The target was a 3D domain-containing protein from the bacterium Candidatus Liptonbacteria, and the sequence used may be only one domain of it. The binder was a nanobody of 120 residues. Every structure and every binding outcome below was computed by a model; none was measured at the bench.

Target sequence: MPRAGRVSVAERYVTITAYSSTPEETDDTPFITASGTHVREGVVAANFLPLGTAVKIPELYGDRLFVVEDRMHERNSDKLDIWMPTKAEAKQFGRQTARIVVIR

Starting binder sequence: QVQLQESGGGLVQAGGSLRLSCAASGSTISDYPMGWYRQAPGKQRELLASIFIGGGTKYADSVKDRFTISRDNAKNTVYLQINSLKPEDTAVYYCNSWPGPRSSSDDKYWGQGTQVTVSS

Predicted complex (target, then binder):
């Protein structure tokens, strides 16, 4: 639960994209997030949420929990980017607008 | 919009030390991971050290005992202390900022580089 009086559960619609970790999309650190963690399923990148924030994307993934561990370029500061194991999966996901629910 | 400017390179004898600086403008470096790379003639650019948003660091095995990355948020500057220099460390040293993986590698910001030359 968020700290009392500080943060409430927030819901918002955002543009959601996907990314993967390959040399073509990163340089020599393709699997290390901006927070220094290893990428894995459940990692998302966002600039508008603190690192460590948990979110759900109910319309797309139900109750599955995602954690903000990475950042995006400044021009994408209003978007959420889902890490996926392959470039093909990320391309297949494309671009979608969906509601996210901030948990913590 | 982000501009990075390296400085502090030069000619140094083997065993010597230099402190490289990477001054940033147009963005706050504490919001992004930062890294130092080098490129020697005829070789590919190699990652030497990284500093992450939370302050954690990682180093290439080849330099972990001799190089130290640090950040001064008040000066918006990242440093690389390079000690016990060897002729094999001769290269152009670059800093960069990568705001995390994107759909395009073009999202990284690079400085112009600073030459380090280590004489034997």
């Amino acid at each position: 639960m968020p700290r009392a009086g500080r943060v409430s559960v927030a819901e918002r619609y955002v543009t959601i994209t996907a990314y993967s970790s390959t040399p073509e999309e990163t340089d020599d650190t393709p699997f290390i997030t901006a927070s220094g963690t290893h990428v894995r399923e459940g990692v998302v990148a966002a600039n508008f949420l603190p690192l460590g924030t948990a979110v759900k994307i109910p319309e797309l993934y139900g109750d599955r929990l995602f954690v903000v561990e990475d950042r995006m370029h400044e021009r994408n500061s209003d978007k959420l980017d889902i890490w996926m194991p392959t470039k093909a999966e990320a391309k297949q996901f494309g671009r979608q607008t969906a509601r996210i629910v901030v948990i913590r | 919009q982000v501009q990075l400017q390296e400085s502090g390179g030069g000619l140094v004898q083997a065993g010597g030390s230099l402190r490289l600086s990477c001054a940033a403008s147009g963005s706050t470096i504490s919001d992004y991971p930062m890294g130092w790379y080098r490129q020697a003639p005829g070789k590919q650019r190699e990652l030497l050290a990284s500093i992450f948003i939370g302050g954690g660091t990682k180093y290439a095995d080849s330099v972990k005992d001799r190089f130290t990355i640090s950040r001064d948020n008040a000066k918006n500057t990242v440093y690389l202390q390079i000690n016990s220099l060897k002729p094999e460390d001769t290269a152009v040293y670059y800093c960069n900022s990568w705001p995390g993986p994107r759909s395009s590698s073009d999202d990284k910001y690079w400085g112009q580089g600073t030459q380090v030359t280590v004489s034997s």

The site on the target was a groove of mixed character. The loop A34 to G36 offered small residues and open backbone, T29 and I32 lay close by, and D70, H73, E74 and R75 supplied polar and charged groups. In the starting model, the binder's CDR2 residues F52 and I53 covered the A34 loop, while its CDR3 ran past T29, Y19, D70 and H73. Y37, a framework residue, hydrogen-bonded to the target's D27. Each mutant was compared with the parent sequence, meaning the best design up to that point.

## Mutant 1: G54T, P99D, K108H

Three replacements were made together: G to T at position 54 in CDR2, and P to D at position 99 and K to H at position 108 in CDR3. G54 had no steady contact with the target, P99 rested against H73, and K108 only grazed D27.

The affinity of the triple mutant, set against the parent sequence, was predicted to come out ahead, and it became the new parent. The T54 side chain hydrogen-bonded to the backbone of S35. D99 stayed against H73 and hydrogen-bonded to the backbone of E74, although its negative charge sat near that of E74. H108 found no steady contact, and Y37 lost its bond to D27. The added polar side chains probably helped, but the binder also shifted, so no single replacement can be credited.

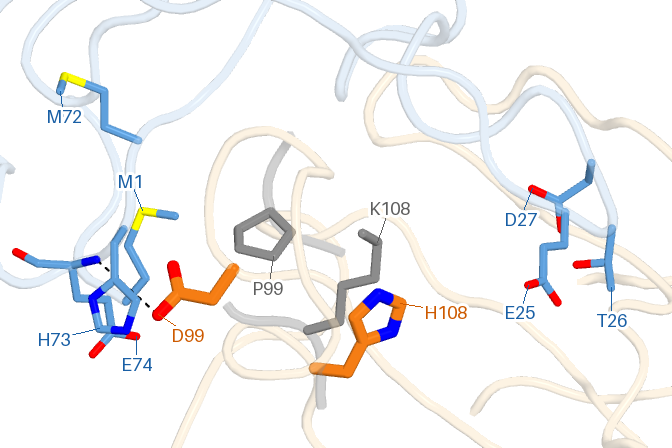
P99D and K108H near the target's D27, H73 and E74, with the old side chains in gray, the new ones in orange and the target's residues in blue. Here and below, any dashes link polar atoms that lie close in one sampled model; a bond that most other predictions lack is treated as absent in the text.

## Mutant 2: P101A

The replacement was P to A at position 101, in the middle of CDR3. P101 had lain against Y19 and M72 of the target.

Within the binder, this change was predicted to increase affinity for the target by a large margin, and A101 was carried forward. The A101 backbone now hydrogen-bonded to D70, and Y37 regained its bond to D27. D99 lost its bond at E74 but also left the like charge there. Proline has no backbone N-H to offer, so its removal may have allowed the closer fit.

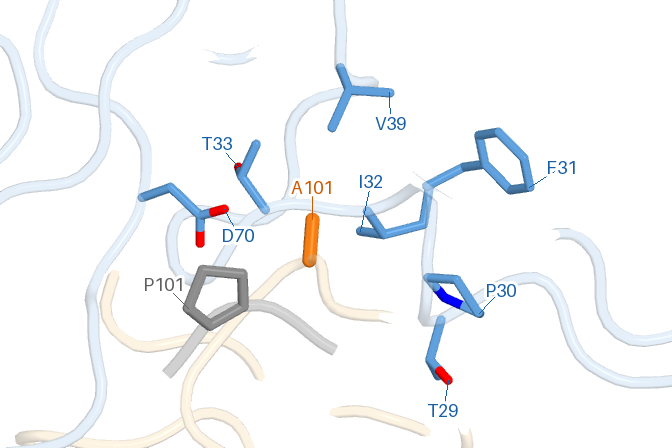
P101A beside the target's I32, V39 and D70.

## Mutant 3: G100K, S103R

Two CDR3 replacements came together: G to K at position 100 and S to R at position 103. G100 skimmed T29, I32, A34, D70 and R71, and S103 just reached P30.

The pair was predicted to render the binder far less potent than the parent sequence, which was kept. R103 formed a salt bridge with the target's D81, but the binder's R102 lost its own bridge to that residue. K100 kept only a faint contact with R71, and the A101 backbone bond to D70 disappeared. The new arginine probably replaced a good charge pair instead of adding one.

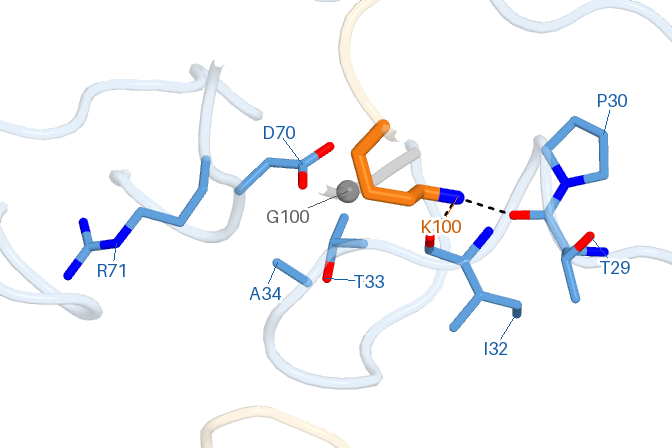
G100K near the target's A34, D70 and R71.

## Mutant 4: P33T, F52L

P was changed to T at position 33 in CDR1, and F to L at position 52 in CDR2. P33 lay on A34, and the F52 ring covered I32, A34, S35 and G36.

For binding to the target, the pair was predicted to be strongly detrimental, and the parent sequence stood. The model gave no trustworthy placement for this mutant, so there were no new contacts to read. Losing the broad aromatic ring may have mattered, but the two replacements cannot be separated.

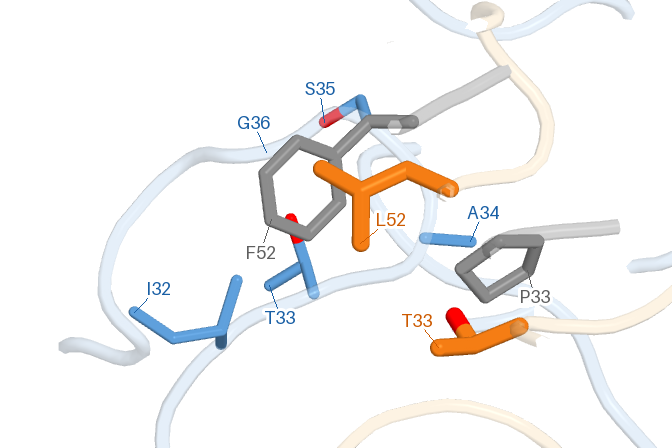
P33T and F52L by the target's I32, A34, S35 and G36.

## Mutant 5: G56I, D99L

G was changed to I at position 56 in CDR2, and D to L at position 99 in CDR3. G56 had no steady contact, while D99 lay against M72 and H73.

The predicted effect of the pair on binding was positive, and both replacements were carried forward. I56 now covered G36, and L99 stayed against H73. The A101 backbone paired with the backbone of I32, and the R102 backbone bonded to D70, while S105 lost a backbone bond to E24. The likely gain was added nonpolar surface, though its share cannot be assigned to either residue.

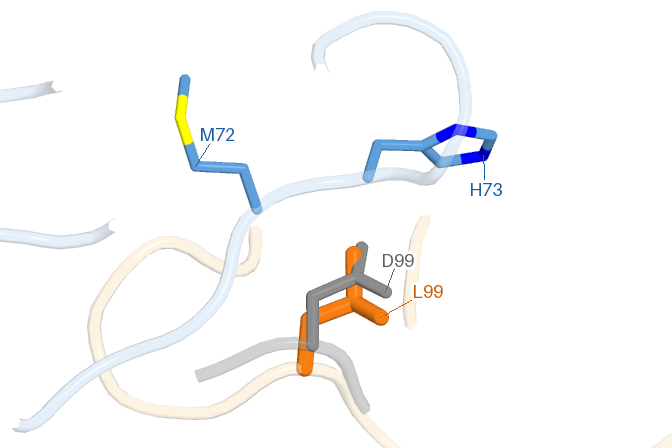
D99L against the target's M72 and H73.

## Mutant 6: Y32L, F52Y

Y was changed to L at position 32 in CDR1, and F to Y at position 52 in CDR2. Y32, which had bonded to E74 in the starting model, no longer had a steady contact. F52 still covered I32, A34, S35 and G36.

Set against the parent sequence, this mutant's affinity was predicted to come out ahead, and it became the new parent. L32 also made no steady contact, and Y52 covered the same four residues as F52 had. The contacts therefore do not explain the gain; they show only that tyrosine could take over the place of phenylalanine.

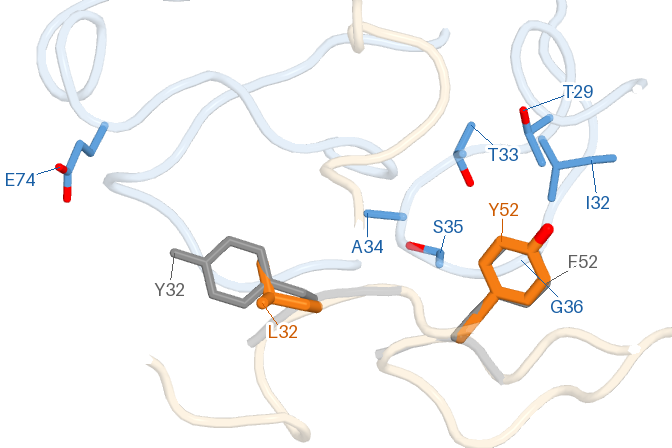
Y32L and F52Y near the target's I32, A34, S35, G36 and E74.

## Mutant 7: T54I

The replacement was T to I at position 54. The T54 side chain hydrogen-bonded to the backbone of S35 and lay against that residue.

Within the binder, this change was predicted to decrease affinity for the target, and T54 was retained. I54 only brushed S35 and L51, although R102 gained contact with M72. Isoleucine's side chain cannot hydrogen-bond, which probably accounts for the loss.

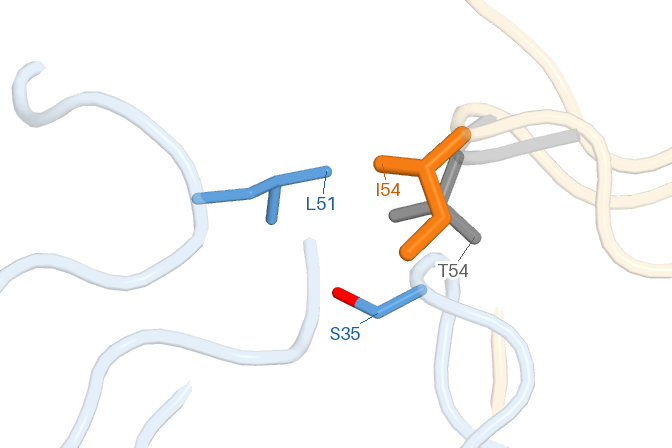
T54I at the target's S35 and L51.

## Mutant 8: G100D, H108F

G was changed to D at position 100, and H to F at position 108. G100 skimmed T29, I32, T33, A34 and D70, and H108 lightly met T29.

The pair was predicted to render the binder far less potent than the parent sequence, which was kept. No reliable placement was obtained, so its contacts are unknown. An aspartate so near the target's D70 may have been repelled, but the phenylalanine could also have contributed.

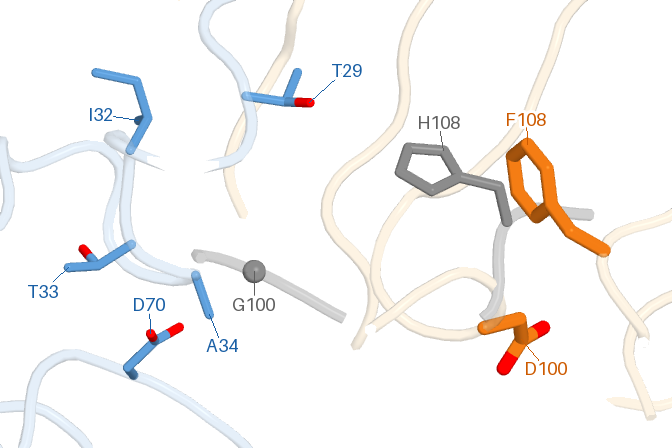
G100D and H108F, laid onto the earlier design's pose, near the target's T29, A34 and D70.

## Mutant 9: P33N, A101I

P was changed to N at position 33, and A to I at position 101. P33 lay on A34. The A101 backbone paired with that of I32 and also bonded to D70.

For binding to the target, the pair was predicted to be strongly detrimental, and neither replacement was kept. N33 still rested on A34. I101 touched many more residues, among them Y19, F31, I32 and V39, and kept the bond to D70, but the pairing with I32 was lost, as were Y37's bond to D27 and W98's contact with T29. The larger side chain probably cost more in fit than it earned in contact.

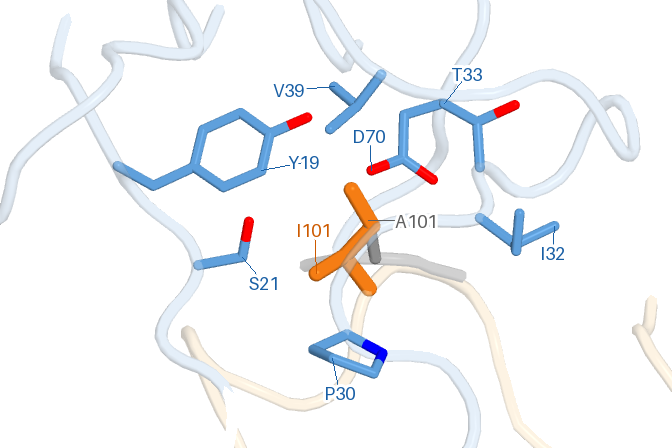
A101I among the target's Y19, I32, V39 and D70.

## Mutant 10: Y52N, T54N

Both replacements fell in CDR2: Y to N at position 52 and T to N at position 54. Y52 covered I32, A34, S35 and G36, and the T54 side chain bonded to the S35 backbone.

The predicted effect on binding was strongly negative, and the parent sequence was unchanged. The model again gave no dependable placement. Asparagine is polar but has no ring, so the loss of aromatic cover at position 52 is a plausible cause, not a proven one.

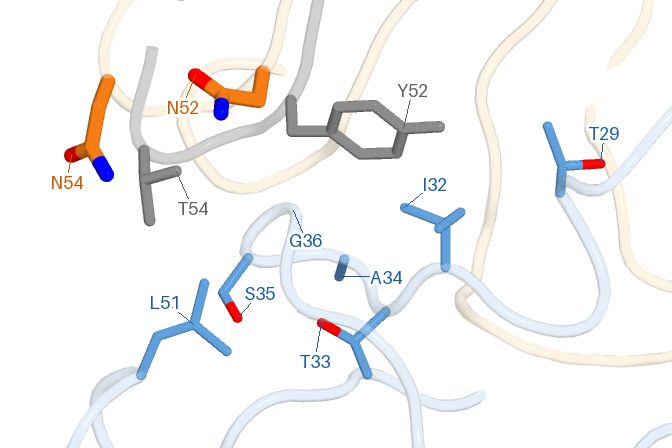
Y52N and T54N by the target's I32, A34, S35 and G36.

## Mutant 11: I56K, G100L

I was changed to K at position 56, and G to L at position 100. I56 covered G36, and G100 skimmed the T29 to A34 stretch and D70.

Set against the parent sequence, this mutant's affinity was predicted to come out far behind, and it was set aside. K56 had no steady contact, and L100 was left only grazing H73. K58 came off I32, and A101 lost its backbone bonds to both I32 and D70. A bulky residue in place of glycine may have pushed CDR3 out of position, with the lost cover on G36 adding to the harm.

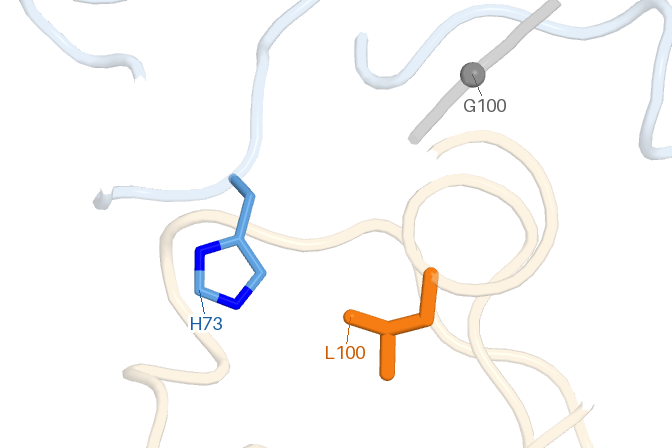
G100L near the target's H73, with the old binder laid onto the new pose.

## Mutant 12: G100T

This was a single replacement, G to T at position 100. G100 made only light contacts with T29, I32, T33, A34 and D70.

Within the binder, this change was predicted to decrease affinity for the target sharply, and G100 was retained. T100 lay on A34 and hydrogen-bonded to D70 and to the backbone of R71. In exchange, A101 lost its backbone bonds to I32 and D70, and R102 lost its own to D70. Even a modest side chain here probably displaced the neighboring backbone.

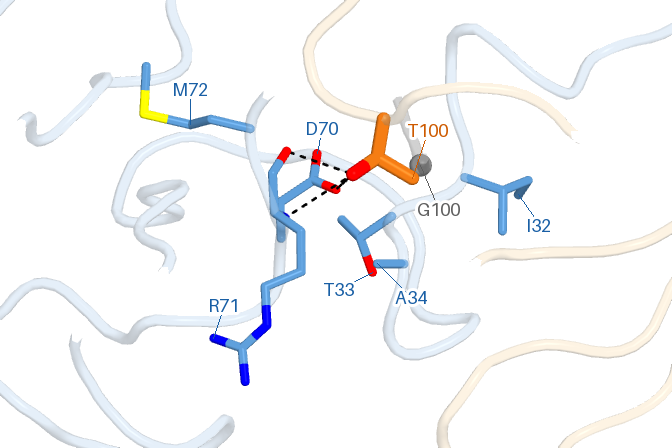
G100T near the target's A34, D70 and R71.

## Mutant 13: P33S, I56L, D107K

Three replacements were combined: P to S at position 33, I to L at position 56, and D to K at position 107 in CDR3. P33 lay on A34, I56 covered G36, and D107 came only lightly against H73.

The triple mutant was predicted to be far less potent than the parent sequence, which stood. L56 still covered G36, but S33 met A34 only weakly, K107 had no steady contact, and R102 lost its backbone bond to D70. The smaller serine may have weakened the CDR1 contact, but the fault cannot be assigned to one position.

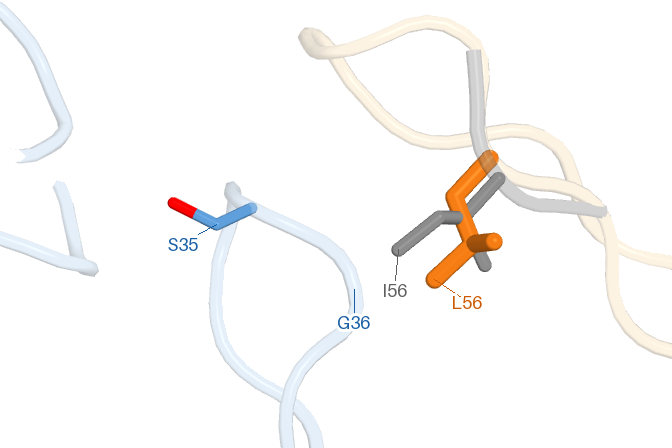
I56L at the target's S35 and G36.

## Mutant 14: I53F

The single replacement was I to F at position 53 in CDR2. The I53 backbone paired with that of A34, and its side chain lay on L51.

For binding to the target, I53F was predicted to be strongly detrimental, and I53 was kept. F53 only grazed A34, losing both the backbone pairing and the L51 contact. D31 of the binder gained a salt bridge with R71, evidently too little to compensate. The larger ring probably did not fit where isoleucine had.

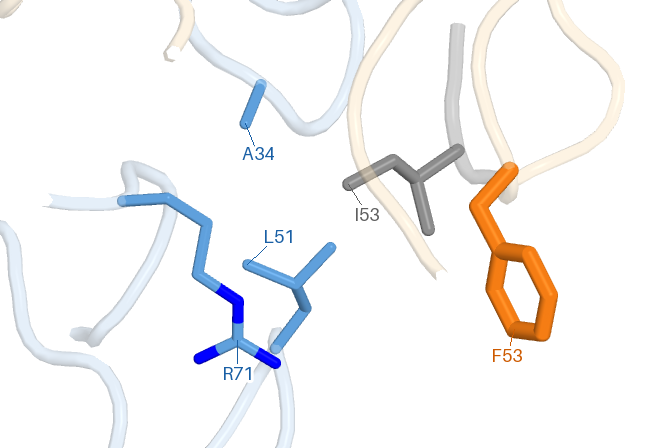
I53F near the target's A34, L51 and R71.

## Mutant 15: P33R, R102W

P was changed to R at position 33, and R to W at position 102. P33 lay on A34. R102 held a salt bridge with D81, rested on Y19, and bonded through its backbone to D70.

The predicted effect on binding was strongly negative, and the parent sequence was kept. R33 only touched T29 in passing. W102 lay on Y19, M72 and H73 and bonded to the backbone of R71, but an uncharged tryptophan could not replace the salt bridge. That loss is the likeliest reason, with P33R a possible contributor.

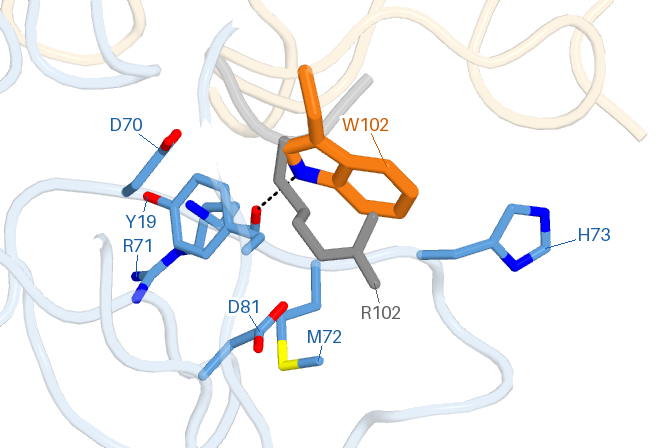
R102W among the target's Y19, H73 and D81.

## Mutant 16: A101M, D107T

A was changed to M at position 101, and D to T at position 107. The A101 backbone bonded to I32 and D70, and D107 made slight contact with H73.

Set against the parent sequence, the pair's affinity was predicted to come out far behind, and it was not adopted. M101 spread over Y19, F31, I32 and V39 and kept the D70 bond, but lost the pairing with I32. W98 also left T29, while T107 touched H73 as lightly as before. As with isoleucine, extra bulk at position 101 probably disturbed the fit.

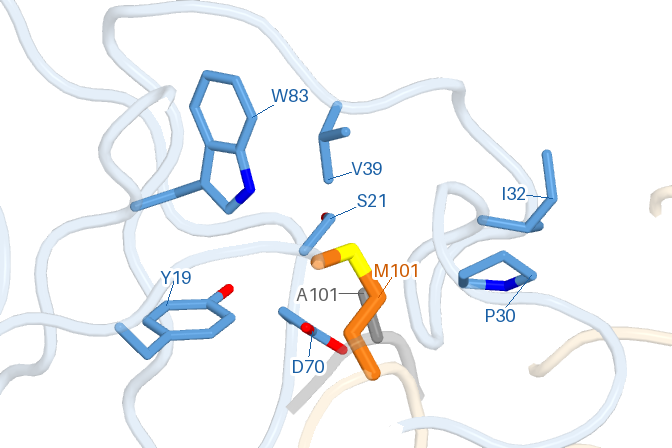
A101M among the target's Y19, I32, V39 and D70.

## Mutant 17: W98N, A101T, R102Q

Three neighbors in CDR3 were replaced: W to N at position 98, A to T at position 101, and R to Q at position 102. W98 lay on T29, A101 held its two backbone bonds, and R102 had its salt bridge with D81.

Within the binder, these changes were predicted to decrease affinity for the target greatly, and the parent sequence remained in place. N98 had no steady contact, T101 bonded to D70 but not to I32, and Q102 only skimmed Y19 and S20. Glutamine carries no charge, so the bridge to D81 was gone; the other two replacements may have added to the damage.

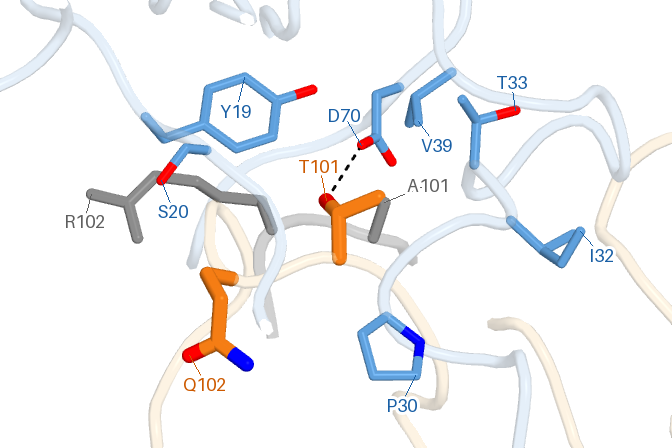
A101T and R102Q near the target's Y19, I32 and D70.

## The best design and what the target wants

The best design was the mutant carrying Y32L and F52Y on top of the earlier accepted replacements. It was predicted to bind far better than the starting sequence.

Final binder sequence: QVQLQESGGGLVQAGGSLRLSCAASGSTISDLPMGWYRQAPGKQRELLASIYITGITKYADSVKDRFTISRDNAKNTVYLQINSLKPEDTAVYYCNSWLGARSSSDDHYWGQGTQVTVSS

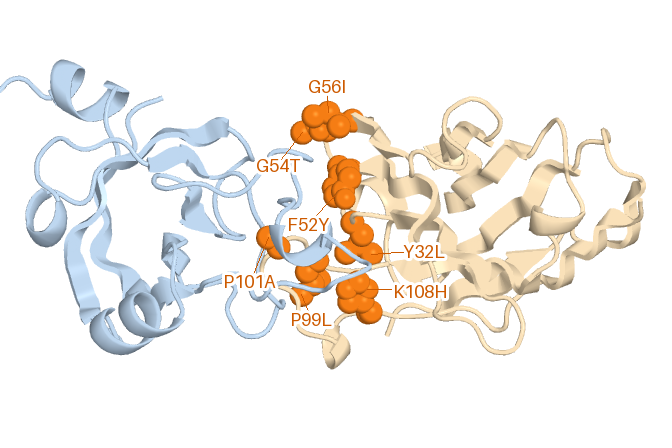
The whole final complex, with the target in pale blue, the binder in pale orange, and the side chains that differ from the start as orange spheres.

The predictions favor a binder that lays CDR2 over the A34 to G36 loop and threads a slim CDR3 past I32 and D70. Position 52 favors an aromatic residue: F and Y both served, while L and N appeared only in failed pairs. Position 53 favors I, since F alone was costly. Position 54 favors T, whose side chain can bond to the S35 backbone; I alone was worse. Position 56 seems to suit a nonpolar residue over G36, though it was never tested alone.

In CDR3, position 100 should stay glycine: T failed alone, and K, D and L failed in company. Position 101 favors alanine, which beat proline outright, while I, M and T all failed alongside other changes. Position 102 favors arginine, to pair with D81; W and Q lost that charge, again in combinations. Position 99 tolerated P, D and L against H73, with L in the best design. W98 over T29 and P33 on A34 are best left alone, although their replacements were never tested singly.

The main thing to avoid is judging a replacement by the contacts it adds. Several bulky or polar side chains gained contacts near I32 and D70, yet lost backbone bonds and were predicted to bind far worse.